The target was an Actinomycetes protein, or possibly one domain of it, annotated as a polyketide cyclase/dehydrase and lipid transport protein. Its site combined a largely hydrophobic helical stretch with neighboring strands and loops.

Target sequence: MADQSFAFRFDPRYRIAALPFGIWPSRCGVDVGADRLTARFGPWRLETALENVAEVTITGPYQFIKTAGAAHLSIADRGLTFATNGDRGVCLQFQTPVPGIEPTGRLRHPSLTVTVADCDALAAALREHLA

The starting point was a 74-residue minibinder with three helices: DEEDVEKMTASQFVALAQRRLEKIKNNPLLSKAIYNFQKSKFKEVAREAGSKAEAMAMMMEVHQQAMQMVAAEQ

The binder's first two helices lay against target Ile16, Pro20 and Phe21, while its third reached target Trp44 and Pro103. Each design mutated the template, the best binder up to that point, and was compared with it. All structures and effects came from computation, and none was measured in an experiment.

## Design 1: positions 24, 29 and 59

Mutating isoleucine 24 to glutamate, leucine 29 to isoleucine and methionine 59 to leucine gave a large predicted loss. The model could not place this binder reliably, so only the old contacts offered clues. Binder Ile24 had rested on target Ile16 and Pro20, Leu29 on target Pro12, Arg13 and Ile16, and Met59 on target Phe21. A carboxylate plausibly suited that oily surface poorly, although either conservative mutation could also have contributed.

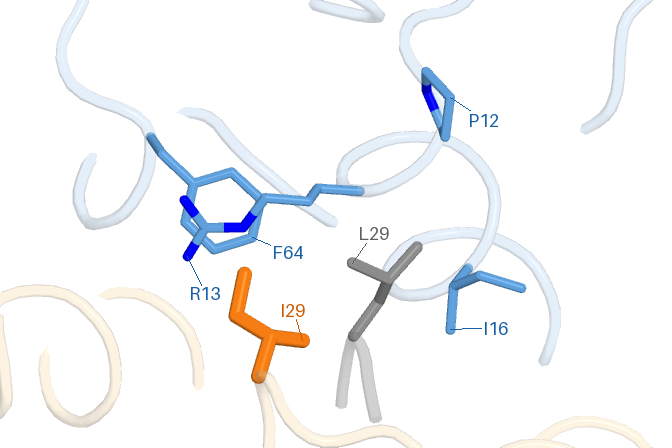
Leucine 29 to isoleucine is overlaid on the earlier pose near target Pro12, Arg13, Ile16 and Phe64, with the old side chain gray, the new one orange and target residues blue. Only one of the repeated predictions is pictured each time, with dashes for its possible hydrogen bonds; the text goes by what most predictions agree on, which may be fewer bonds.

## Design 2: positions 20, 29 and 67

With arginine 20 to valine, leucine 29 to glutamate and methionine 67 to glutamate, the binder badly underperformed in silico. Again no dependable complex emerged. Binder Arg20, in the first helix, had spanned target Leu19, Pro20 and Trp24, a reach that valine probably lacked. The glutamates put charges where the binder had met target Ile16 and Ile65 with hydrocarbon. The starting design remained the template.

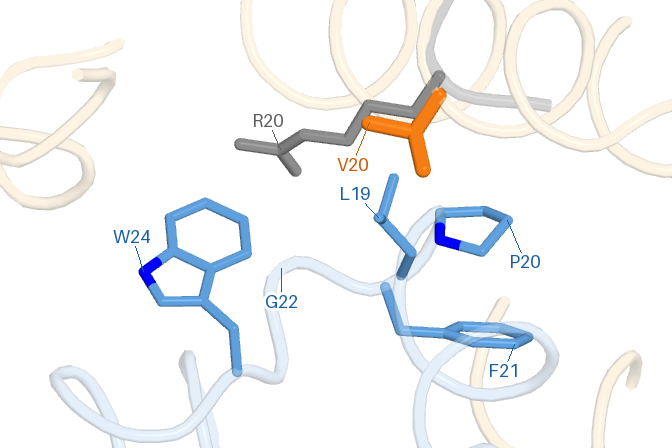
Arginine 20 to valine is overlaid on the earlier pose beside target Leu19, Pro20 and Trp24.

## Design 3: positions 38, 52 and 57

The combination of glutamine 38 to methionine, lysine 52 to leucine and alanine 57 to serine was expected to enhance affinity greatly. In the second helix, binder Met38 kept glutamine's contact with target Phe21, presumably offering the ring a better nonpolar partner. Position 52 had no persistent contact before or after, and binder Ser57 only grazed target Glu102 and Leu107, whereas alanine had rested on Pro103.

The binder also shifted. Its Phe13 gained target Trp44, Val62 gained target Phe21 and His63 gained target Ala18, while Met60 left target Ala71. No single mutation could take the credit, and all three entered the template.

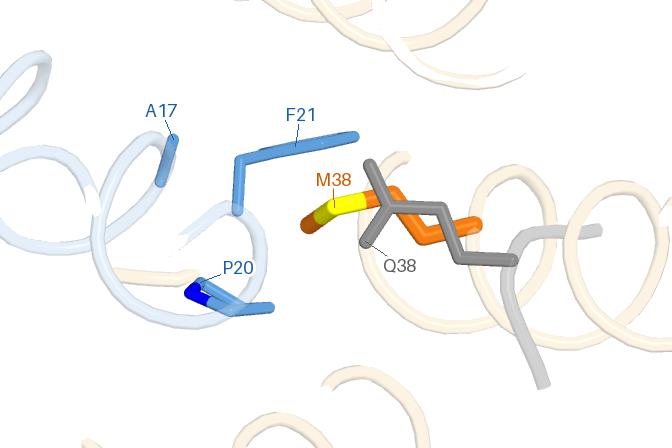
Glutamine 38 to methionine is shown with target Ala17, Pro20 and Phe21.

## Design 4: position 38

Changing methionine 38 to arginine made the binder far less likely to bind, by the model. Methionine had lain against target Phe21, and with arginine no credible pose was found. Arginine can pair with aromatic rings, but here its length and charge probably fitted poorly in a hydrophobic spot that had accommodated neutral glutamine and methionine.

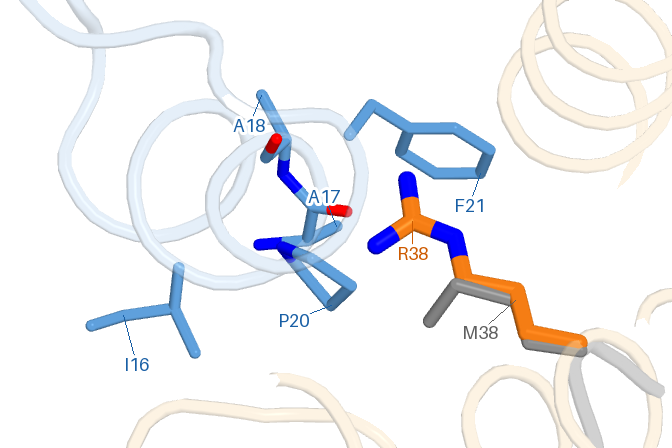
Methionine 38 to arginine is overlaid on the earlier pose near target Ala17, Pro20 and Phe21.

## Design 5: position 34

Isoleucine 34 to valine produced a predicted gain. In the binder's second helix, isoleucine had made no lasting target contact, and valine merely brushed target Ala17. Farther away, binder Met56 picked up target Pro103 and Gln74 formed a hydrogen bond to target Asp11, while His63 lost target Ala18. The local contact explained little, but removing one methyl group may have let the helices settle differently. Val34 joined the template.

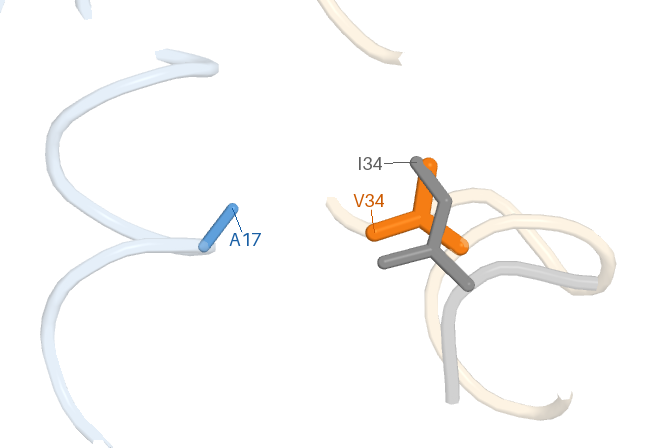
Isoleucine 34 to valine is shown beside target Ala17.

## Design 6: position 24

Isoleucine 24 to histidine was expected to reduce affinity sharply. Binder Ile24 had covered target Ile16 and Pro20, and the mutant had no reliable placement. This single mutation suggested that the patch needed an aliphatic partner in place of a flat, polar ring, a reading that also fitted the earlier glutamate.

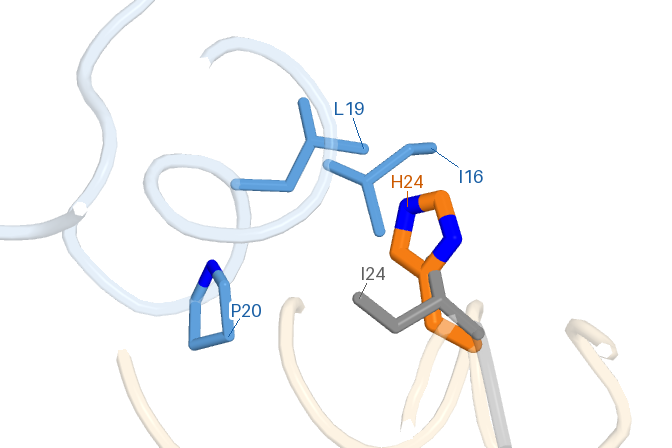
Isoleucine 24 to histidine is shown with target Ile16, Leu19 and Pro20.

## Design 7: positions 20, 53 and 59

A design carrying arginine 20 to tyrosine, alanine 53 to phenylalanine and methionine 59 to leucine underperformed by a wide margin in silico. Its position on the target was uncertain. Binder Arg20 had lain along target Leu19, Pro20 and Trp24, despite the like charge of target Arg27 nearby. Binder Ala53 had touched target Glu102, and Met59 target Phe21 and Trp44. Rigid rings or a branched leucine might have crowded these contacts, but their effects could not be separated.

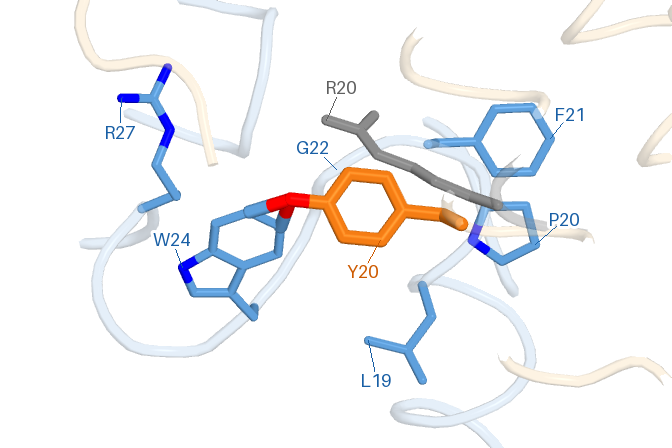
Arginine 20 to tyrosine is shown with target Leu19, Pro20, Trp24 and Arg27.

## Design 8: positions 21, 42 and 73

A steep predicted loss followed leucine 21 to isoleucine, phenylalanine 42 to methionine and glutamate 73 to aspartate. The model settled on no convincing complex. Binder Leu21 and Phe42 had both pressed on target Pro20, with Phe42 also meeting target Phe21, whereas Glu73 had only skimmed target Arg13. Each mutation kept its broad chemical class, which suggested that shape mattered too, perhaps most around the target's proline.

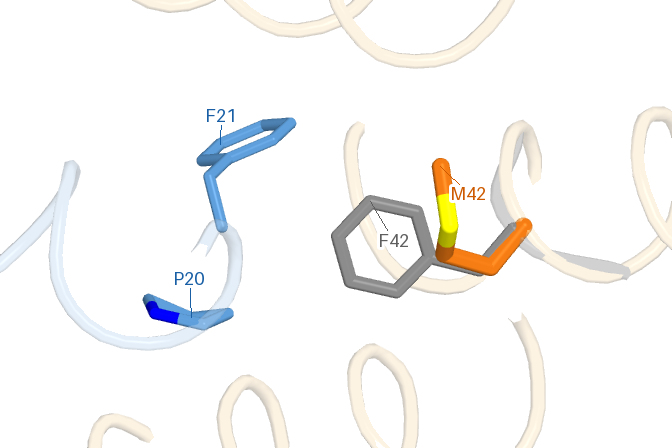
Phenylalanine 42 to methionine is overlaid on the earlier pose beside target Pro20 and Phe21.

## Design 9: positions 53, 56 and 57

Alanine 53 to proline, methionine 56 to arginine and serine 57 to alanine left predicted affinity about unchanged. In the third helix, binder Pro53 still met target Glu102, and position 57 stayed in light contact with target Ile101 and Leu107. Binder Arg56 traded methionine's packing against target Pro43 and Pro103 for hydrogen bonds to the backbone of target Pro43 and Ile101, keeping its own backbone bond to target Trp44. Binder Arg20 lost target Leu19. The new polar bonds may have offset the lost packing, and the template was retained.

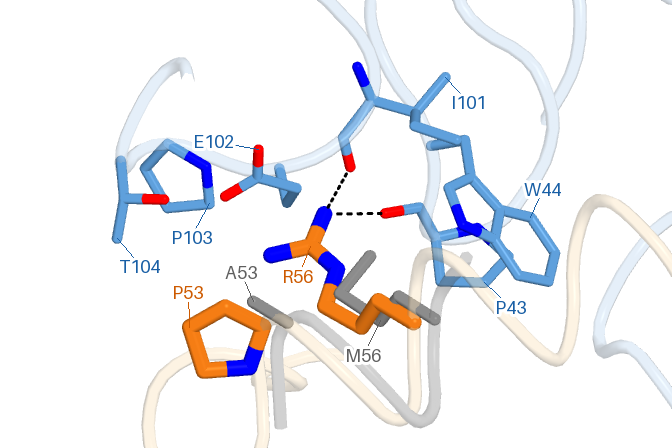
Methionine 56 to arginine and alanine 53 to proline are shown with target Pro43, Trp44, Ile101, Glu102 and Pro103.

## Design 10: position 52

With leucine 52 to arginine, the binder performed much like the template in silico. Leucine had just reached target Pro103, and arginine found no regular partner. Binder Arg20 again lost target Leu19. Position 52 probably lay too far toward the rim for its charge to matter, and the mutation was not kept.

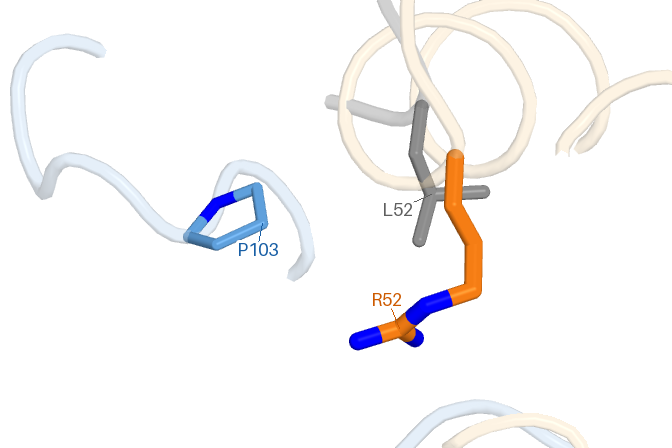
Leucine 52 to arginine is shown near target Pro103.

## Design 11: position 53

On its own, alanine 53 to proline brought neither a predicted gain nor a loss. Proline extended the contact from target Glu102 to Pro103 and Thr104, but binder Arg20 lost target Leu19 and Gln74 lost its hydrogen bond to target Asp11. Proline is often tolerated near the start of a helix, which may have applied here. The template kept alanine.

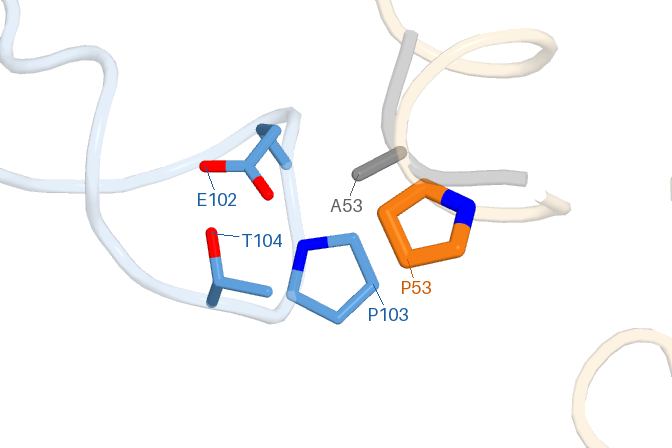
Alanine 53 to proline is shown with target Glu102, Pro103 and Thr104.

## Design 12: position 71

After alanine 71 to methionine, the binder was about as likely to bind, by the model. Near the end of the third helix, alanine had touched target Phe64, and the longer methionine reached target Tyr14, Tyr62 and Ile65 instead. The cost of ordering a flexible side chain may have cancelled the wider contact, and the template stayed as it was.

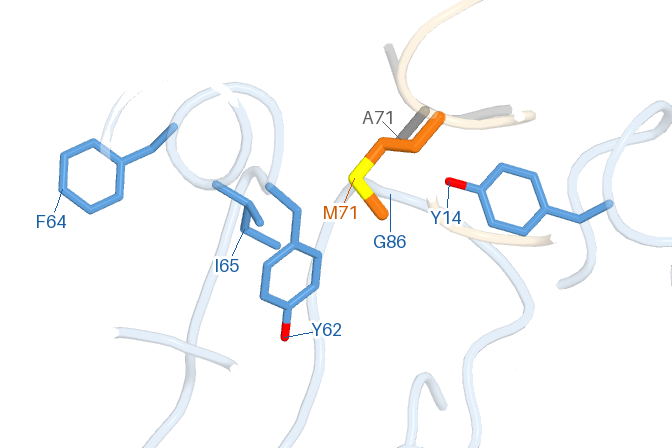
Alanine 71 to methionine is shown among target Tyr14, Tyr62, Phe64 and Ile65.

## Design 13: positions 2, 53 and 70

Together, glutamate 2 to isoleucine, alanine 53 to arginine and valine 70 to alanine were expected to reduce affinity. Binder Glu2 had lain against target Trp24 and formed a salt bridge with target Arg27, which isoleucine hardly reached. Binder Arg53 touched target Glu102 without forming a salt bridge, and Ala70 gave up valine's contacts with target Arg13 and Tyr14. Elsewhere, binder Arg20, Met56 and Met60 lost target Leu19, Pro103 and Leu80, respectively. The missing charge pair and the thinner packing were both plausible causes.

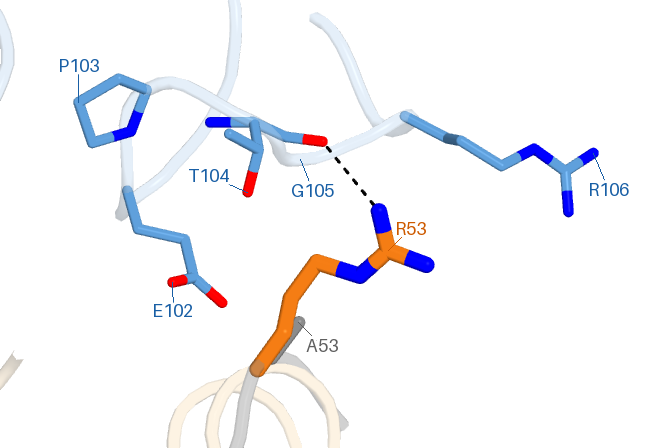
Alanine 53 to arginine is shown beside target Glu102, Pro103, Thr104 and Arg106.

## Design 14: positions 20, 38 and 70

Arginine 20 to serine, methionine 38 to tyrosine and valine 70 to isoleucine resulted in a major predicted loss. No trustworthy pose was obtained. Serine was probably too short to cover target Leu19, Pro20 and Trp24 as binder Arg20 had. Tyrosine may have been too bulky against target Phe21, and isoleucine enlarged a side chain already touching target Arg13 and Tyr14.

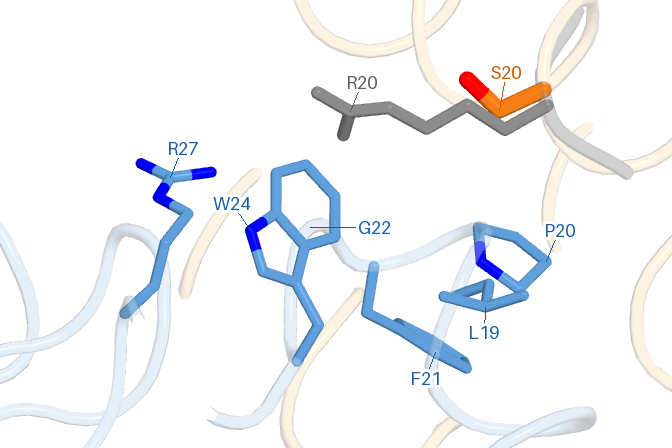
Arginine 20 to serine is overlaid on the earlier pose near target Leu19, Pro20, Trp24 and Arg27.

## Design 15: positions 20, 29 and 59

The model rated binding much less likely with arginine 20 to lysine, leucine 29 to phenylalanine and methionine 59 to phenylalanine. It could not seat this binder with any certainty. Lysine kept the charge but lacked arginine's flat guanidinium group, which may have suited the surface around target Trp24. The new rings might have overfilled the spaces beside target Ile16 and Phe21, where binder Leu29 and Met59 had sat. None of the three had been mutated alone, so the cause stayed open.

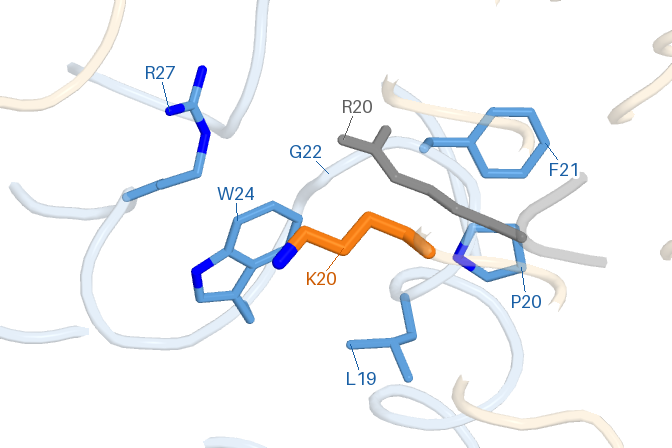
Arginine 20 to lysine is shown with target Leu19, Pro20, Trp24 and Arg27.

## Design 16: positions 56, 61 and 63

With methionine 56 to leucine, glutamate 61 to serine and histidine 63 to tryptophan, the design heavily underperformed in silico. Binder Leu56 touched target Pro43 and Trp44 but lost Pro103 and the backbone hydrogen bond to Trp44. Position 61 remained off the interface. Binder His63 had nestled among target Phe21, Ile23 and Phe41. Tryptophan kept only Phe21 of these, reaching target Ala17, Ala68, Gly69 and Ala70 and hydrogen bonding to the Ala68 backbone.

The pose moved as well. Binder Phe13 lost target Trp44 and Leu29 lost target Pro12, although Leu29, Met60 and Met67 found new partners. The larger ring may have pushed the binder into a poorer fit, but it was not tested alone.

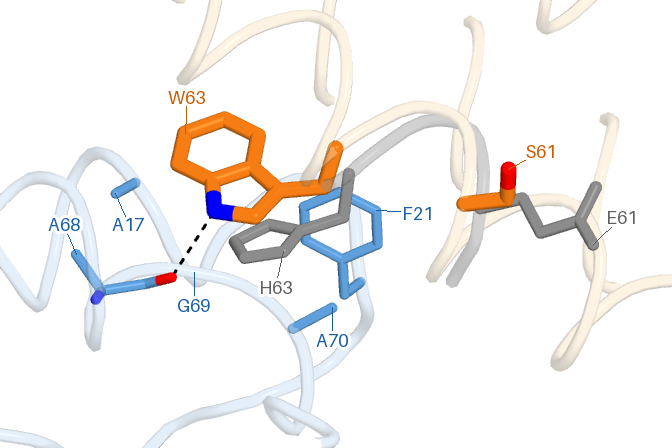
Histidine 63 to tryptophan and glutamate 61 to serine are shown near target Ala17, Phe21 and Ala68, with the old binder overlaid on the new pose.

## What the predictions favored

The best binder was design 5, which combined isoleucine 34 to valine, glutamine 38 to methionine, lysine 52 to leucine and alanine 57 to serine. It far outperformed the start in silico, and its interface was modelled with confidence.

Final sequence: DEEDVEKMTASQFVALAQRRLEKIKNNPLLSKAVYNFMKSKFKEVAREAGSLAEAMSMMMEVHQQAMQMVAAEQ

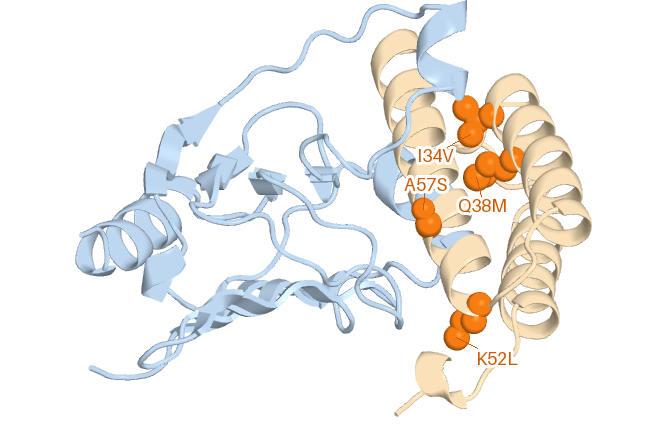
The final complex shows the target in pale blue and the binder in pale orange, with side chains that differ from the start as orange spheres.

The predictions favored a close, hydrophobic fit around target Ile16, Pro20 and Phe21. Single mutations gave the clearest preferences on the binder: aliphatic isoleucine at 24, neutral methionine at 38 and the smaller valine at 34. Evidence from combined mutations, necessarily weaker, supported keeping binder Arg20 along target Trp24, nonpolar Leu21, Leu29, Phe42 and Met59 on the target's helical stretch, and compact His63 beside target Phe21.

Around that center, binder Phe13, Met56 and Met60 met target Trp44, while Glu2 and Gln74 supplied polar links to target Arg27 and Asp11. Binder positions 52, 53 and 71 each tolerated a substitution without predicted benefit. The modelled results argued against putting charges or polar rings on the central hydrophobic patch, against enlarging side chains that already fitted, and against assuming that a similar residue or a wider contact would help.